# Binding a strand and an aromatic surface on a bacterial solute-binding protein

This site poses two chemical problems: a β-strand whose backbone needs hydrogen-bond partners, and an aromatic-rich surface bordered by charged residues. The target is a bacterial protein annotated as containing a solute-binding protein family 3/N-terminal domain, and the binder was a 63-residue minibinder. Every structure and every verdict on binding here comes from computation, not from experiment.

Target sequence: MEFVNTAWDGIIPALLTDKFDVIMGGMTVTPQRNLRVNFADPYIVVGQTIVLRKDKAGEIKSFQDLNDPKYKIAVKLGTTGEQAVKRMIPKATLLQFETQDDAKLEVINGKVDAFVYDLPYNAIFASQNQGAVVHLDKPFTFEPLAWAIRKGDQDTLNWFNNYLRQIKGDGSYDRLYKKWFESTAWLNQLK

Starting binder: MRILEVEYSRDDDGDIIVDILVEIDLDDGGRTRTVRILLVFNLSSEFDRRLRGFEFDILPPIN

Modelled complex:
Amino acid sequence: MEFVNTAWDGIIPALLTDKFDVIMGGMTVTPQRNLRVNFADPYIVVGQTIVLRKDKAGEIKSFQDLNDPKYKIAVKLGTTGEQAVKRMIPKATLLQFETQDDAKLEVINGKVDAFVYDLPYNAIFASQNQGAVVHLDKPFTFEPLAWAIRKGDQDTLNWFNNYLRQIKGDGSYDRLYKKWFESTAWLNQLK
Amino acid sequence: MRILEVEYSRDDDGDIIVDILVEIDLDDGGRTRTVRILLVFNLSSEFDRRLRGFEFDILPPIN
Repeated sequence: MEFVNTAWDGIIPALLTDKFDVIMGGMTVTPQRNLRVNFADPYIVVGQTIVLRKDKAGEIKSFQDLNDPKYKIAVKLGTTGEQAVKRMIPKATLLQFETQDDAKLEVINGKVDAFVYDLPYNAIFASQNQGAVVHLDKPFTFEPLAWAIRKGDQDTLNWFNNYLRQIKGDGSYDRLYKKWFESTAWLNQLK
Repeated sequence: MRILEVEYSRDDDGDIIVDILVEIDLDDGGRTRTVRILLVFNLSSEFDRRLRGFEFDILPPIN
């Protein structure tokens, strides 16, 4: 799965000219963008995660543990998951597939040890296949997403940062994270 | 929350993008600040639909 960051070149100038006060759209924090806008604290860090063959869960706890030629990792060709494995798990045996469906079936059928793809896809995939796989749901690539706020609007920035801290501290964040990324019930409501 | 504008478009990959301009009041029981937020959705992306649903649910409720 690839991130599509459309139209940011037009949206940032609109923020700067006071058409609105906050951008909420999955904008990745980058140093270049941070020269133009302020970012609240990341509300989520997305990136690549691992769906692991269930019988490997005792020996593999993180991406570092997969970094050995004896482990086979399935990826879809042309994805950030493929590039992440090549860069971060270079000793593993990489198997490349035309579709994510083909790649994920390899881990379900026990023909490979792990499948690497983005967090939201893998959360659903693992929840639907709990008998065969487990999800190592800590991303091993760092893609922080944050709300963008005009420089000079410190009151809005401070308010959203403190609000984020409150919902992370009282359990609301964790509950909502599970709802949207570890449950499939909402998918039927969106169709 | 009050929806001010909704605008549909397609990006270069053909994905359906929705921009929603909303207005919310930030209220701590005695002081109110009105904030305008641009919500940007990629309706063609499962990842983006999950993320936006999450973002929408974590917005402050009006009580």

At the start, the binder's third strand paired with the target strand at V22 and M24, while its helix lay against target residues including Y43, W180 and F181. Each round made substitutions in the parent, the best design so far, and was compared with it.

## The pairing strand and the helix

Round 1 made L39M/I62S. In the third strand, binder L39 had packed against target M24, while I62, near the C-terminus, had no lasting contact. The variant was expected to be a stronger binder and became the parent. M39 only grazed target M24, S62 stayed free, and binder I58 gained target Y173. These contacts do not explain the gain, and neither substitution can be credited alone.

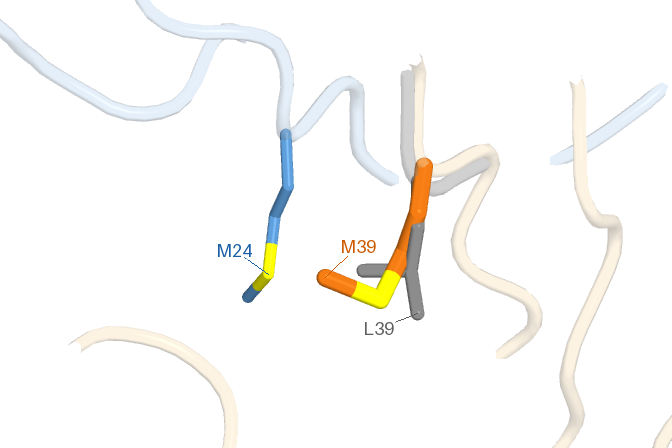
L39M beside target M24, with the old side chain gray, the new one orange and target residues blue, as in all the close-ups. These views use one predicted model apiece and draw its polar contacts as dashes; some don't hold up in repeat predictions, and the text doesn't count them.

Round 2 tried R33P/F54Y. Binder R33 had formed salt bridges with target D153 and D155 and a hydrogen bond to T156. In the helix, F54 had sat among target Y43, Y173, L176, Y177, W180 and F181. The pair was predicted to destabilize the complex greatly. The binder shifted, P33 made no steady contact, and Y54 lost target Y43. Removing the charge, putting proline in a strand and bringing a hydroxyl into a hydrophobic pocket could each have contributed.

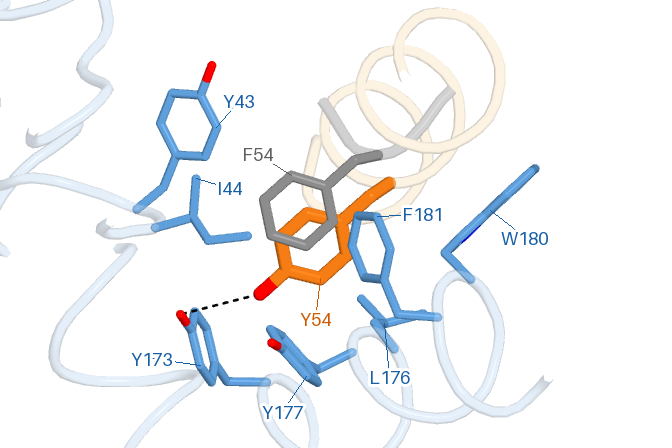
F54Y among target Y43, Y173, L176, Y177, W180 and F181.

In round 3, I37F/R50Y replaced a strand isoleucine that touched target V22 and M24, and a helix arginine that lay against target I124, F181 and W186 while hydrogen-bonding to the W180 backbone. This was computed to be highly unfavorable. No reliable binding arrangement emerged, so new contacts could not be assigned. The rigid rings may have fitted poorly where aliphatic chains had been.

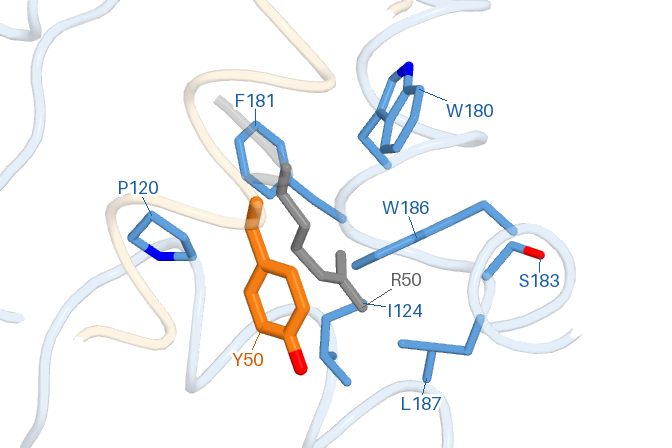
R50Y with target I124, W180, F181 and W186.

Round 4 tested R33K/E46D, changing the binder arginine beside target D153, D155 and T156, and a helix glutamate that rested on target I124. Predicted binding was essentially unchanged, and the parent was kept. K33 retained the D155 salt bridge and the T156 hydrogen bond, while D46 just brushed target W186. Preserving both charges probably made the exchange easy to accommodate.

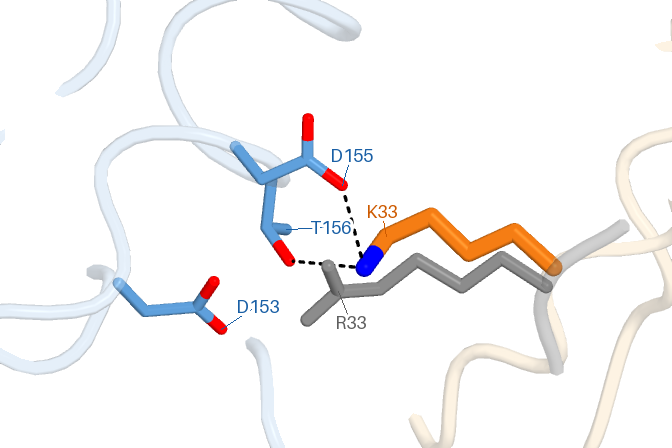
R33K near target D153, D155 and T156.

## The strand and its neighboring loops

Round 5 combined M39L/P60S. Binder M39 had grazed target M24, and P60, just past the helix, had packed against target W159 and Y163. The result was expected to be a much weaker binder. L39 regained its packing on target M24, but S60 barely reached Y163. A small polar residue likely covered the aromatic patch less well than proline, although the round also undid part of round 1.

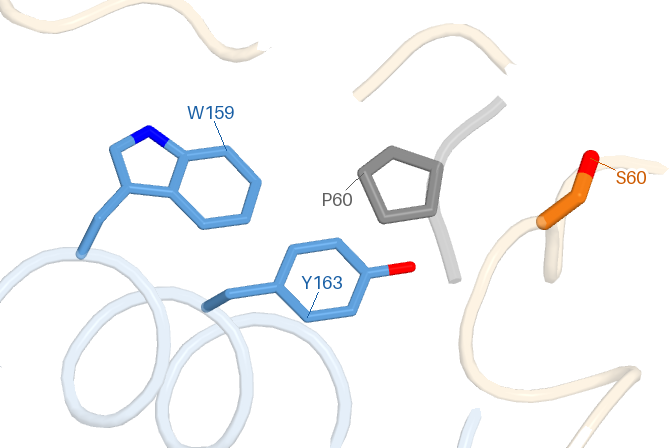
P60S beside target W159 and Y163.

Round 6 introduced R33K/L38R. Binder R33 had engaged target D153, D155 and T156. L38 had packed on target I11 and F20 and shared backbone hydrogen bonds with V22 and M24. The combination was predicted to stabilize the complex and became the parent. K33 bonded to target D153 and T156, and R38 kept the leucine's contacts, presumably packing through its aliphatic stem. Elsewhere, binder M1 reached target W159 and F160, and binder D11 hydrogen-bonded to the target A7 backbone. The neutral outcome of round 4 points toward L38R, but that substitution was never isolated and formed no salt bridge to explain the gain.

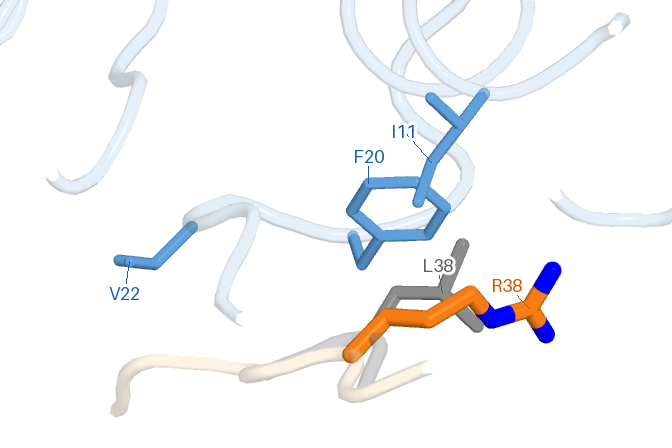
L38R with target I11, F20 and V22.

## The binder's N-terminal strands and their surroundings

Round 7 made I17F/R50F. In the second strand, binder I17 had touched target A7, while R50 had engaged target I124, W180, F181 and W186. The substitutions were predicted to be severely damaging. The binder moved, and although F17 still met target A7, F50 only skimmed W180. Phenylalanine cannot supply arginine's side-chain hydrogen bond or its flexible reach, which may explain why both variants with a ring at position 50 fared poorly.

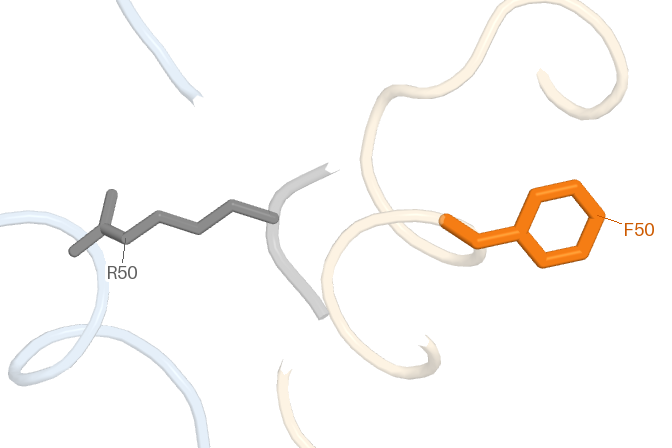
R50F with the old binder laid onto the new pose and no target residue close enough to draw.

Round 8 brought in D12K/I17E, at a binder loop aspartate with no steady contact and the isoleucine on target A7. This was computed to be unfavorable. K12 remained unengaged, E17 hardly touched A7, and binder D11 and D13 lost target A7 and T6. A carboxylate is plausibly a poor partner for alanine's methyl group, though the charge reversal at position 12 may also have mattered.

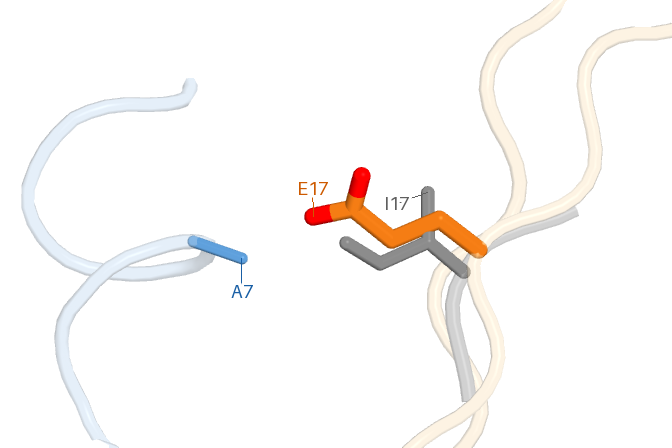
I17E next to target A7.

Round 9 applied M1F/D12E. Binder M1 had lain on target W159 and F160, and D12 had no lasting partner. The pair was predicted to be tolerated, with no clear gain, so the parent stayed. Neither new side chain held a contact, but binder L26 and V35 picked up target W159 and F160, perhaps compensating. Binder D11 and D13 again lost their contacts, suggesting that those losses alone did not explain round 8.

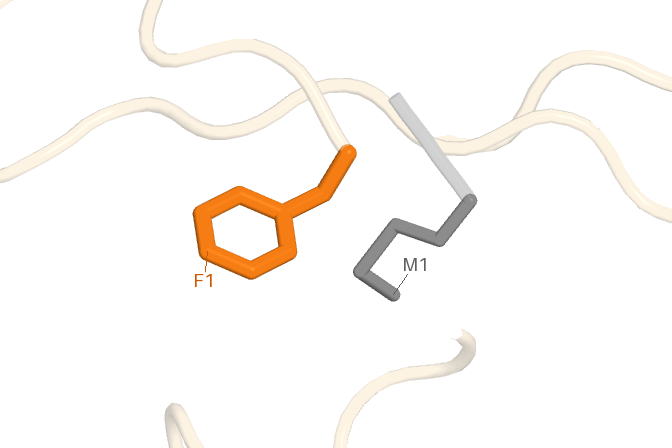
M1F with the old binder laid onto the new pose and no target residue near enough to show.

## The aromatic pocket and the acidic edge

Round 10 tested F54I/I58V in the helix. Binder F54 had occupied the aromatic pocket, and I58 had packed against target W147, Y163 and I167. Modelled binding became far weaker. V58 kept the same partners, whereas I54 held target Y177, W180 and F181 but lost Y43, Y173 and L176. The smaller, branched side chain at 54 probably left the pocket underfilled, and trimming position 58 may have added to the cost.

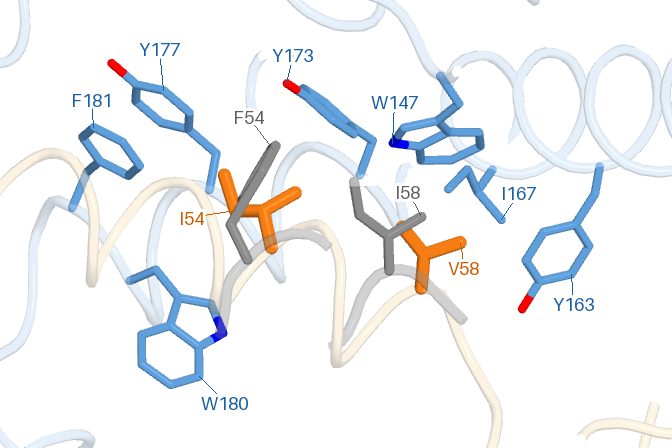
F54I and I58V among target W147, Y163, I167, Y173, Y177, W180 and F181.

Round 11 paired L26F/R36F. Binder L26, in a loop, had touched target D155. In the third strand, R36 had formed salt bridges with target D18 and D21 and backbone hydrogen bonds with D21 and V22. A large destabilization of the complex was predicted. The binder shifted, placing F26 on target T156 and W159, and F36 on I11 and F20. The backbone of F36 now paired with target V22 and M24, as that of R38 had before. Losing the salt bridges may have let the strand slip out of register.

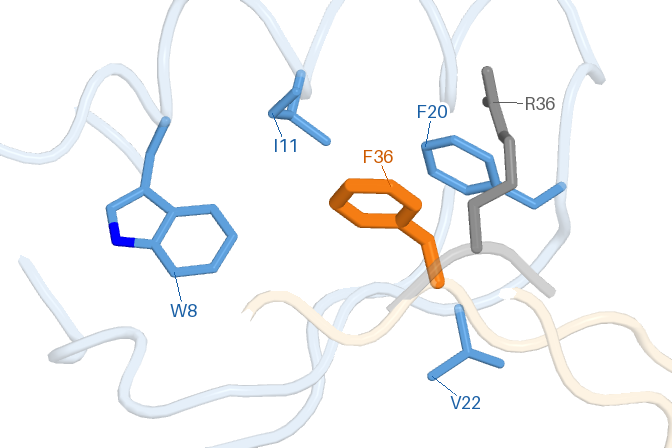
R36F near target W8, I11, F20 and V22, with the old binder laid onto the new pose.

## The helix and the loop that follows it

Round 12 made I17L/L59G. Binder I17 had rested on target A7, and L59, just after the helix, had lightly touched target M24, F160 and Y163. This variant was expected to bind far more weakly. The binder was displaced, L17 lost A7, and G59 made a backbone hydrogen bond to target Y163. Glycine may have loosened the loop and removed useful hydrophobic bulk, though its effect was not separated from that of I17L.

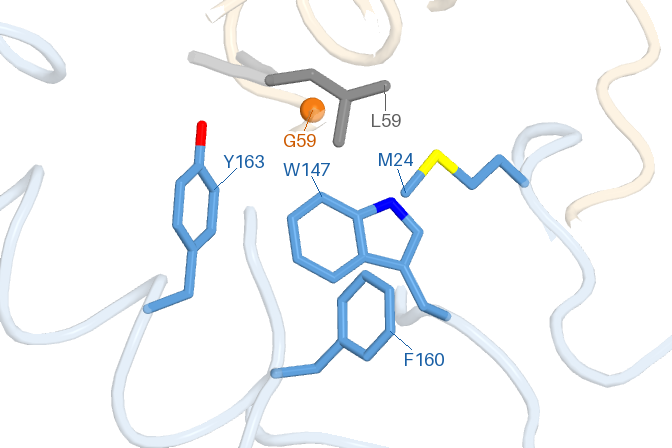
L59G near target M24, W147, F160 and Y163.

In round 13, R38P/E55D altered both strand and helix. Binder R38 had packed on target I11 and F20 and paired with V22 and M24. E55 had packed on target M24 and Y43 and hydrogen-bonded to Y43, W147 and the G25 backbone. The change was computed to be strongly unfavorable, and no trustworthy arrangement of the complex was found. Proline lacks the backbone NH used in strand pairing, and aspartate may be too short to reach glutamate's partners. Either could account for the outcome.

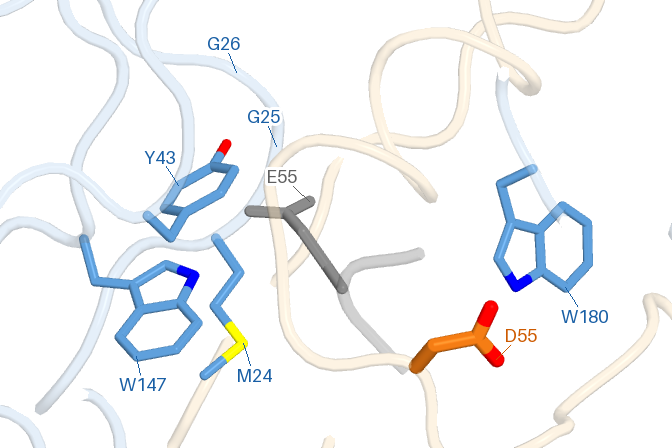
E55D laid onto the parent's pose, with target M24, G25, G26, Y43, W147 and W180.

Round 14 tried L26K/L59Y, replacing the binder leucine at target D155 and the one skimming target M24, F160 and Y163. The prediction was that this would be very damaging. K26 found no steady partner despite the nearby acid. Y59 packed on target M24, while binder E55 lost M24 and its hydrogen bond to G25. The larger ring may have disturbed that glutamate. Together with round 12, this hints that position 59 suits a medium-sized aliphatic residue.

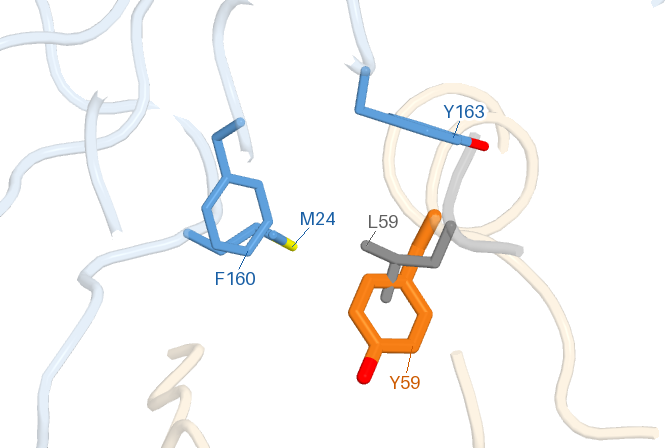
L59Y beside target M24, F160 and Y163.

Round 15 combined R49G/F54Y in the helix. Binder R49 had made glancing contact with target W180, W186 and L190, and F54 had filled the aromatic pocket. The complex was predicted to be much less stable. G49 touched nothing steadily, while Y54 kept the phenylalanine's partners and added target I44. Burying a hydroxyl may have been costly here, as in round 2, and glycine may also have weakened the helix.

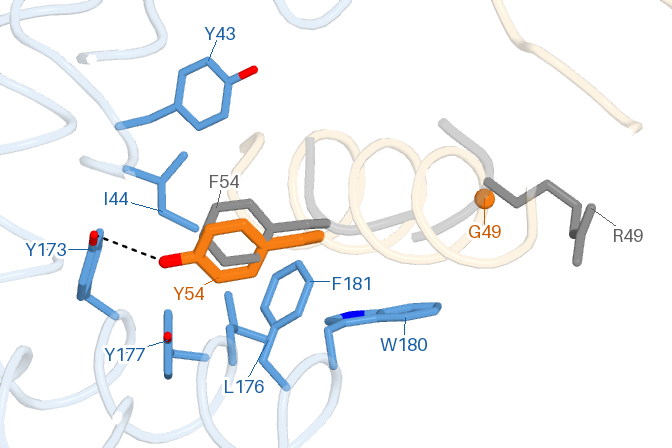
F54Y and R49G with target Y43, I44, Y173, L176, Y177, W180 and F181.

Round 16 introduced I37F/R52F. Binder I37 had packed on target V22 and M24, and R52, in the helix, had barely reached target L190. The design was expected to be a far weaker binder. F37 added target F160, and F52 lay against target M24, W147, W159, F160 and Y163, but binder R36 lost its salt bridge and hydrogen bond to target D18. The added rings may have rearranged the interface at a cost that their packing did not repay.

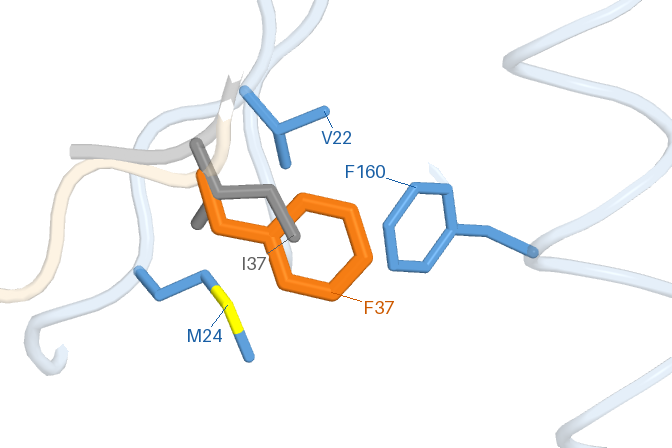
I37F against target V22, M24 and F160.

## What the target asks of a binder

The best design came from round 6 and carried R33K/L38R/L39M/I62S. It was expected to be a much stronger binder than the starting design, and its interface was modelled with confidence.

Final binder: MRILEVEYSRDDDGDIIVDILVEIDLDDGGRTKTVRIRMVFNLSSEFDRRLRGFEFDILPPSN

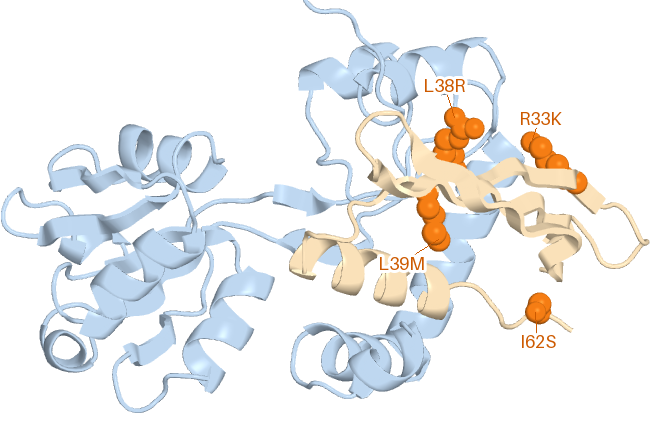
The whole final complex, with the target pale blue, the binder pale orange and the side chains that differ from the start as orange spheres.

Because substitutions came in pairs, preferences at single positions remain inferences. The predictions favor an intact binder strand at positions 36 to 40, paired with target V22 and M24. Along it, they favor R36 facing target D18 and D21, isoleucine at 37, and a chain able to pack on target I11 and F20 at 38, where the best design had arginine followed by M39. Either lysine or arginine at binder position 33 suited target D153 and D155.

In and after the binder's helix, the predictions favor F54 in the aromatic pocket, R50 along target F181 and W186, and E55 reaching target Y43 and W147. Aliphatic I58, L59 and P60 covered the surface around target Y163, while binder I17 met target A7 at the periphery. Binder positions 1, 12 and 46 accepted some change.

The predictions argue against proline in the pairing strand, glycine in or just after the helix, and a hydroxyl or smaller side chain at position 54. They also disfavor new aromatic rings at binder positions 36, 37, 50, 52 and 59, even where those rings added contacts.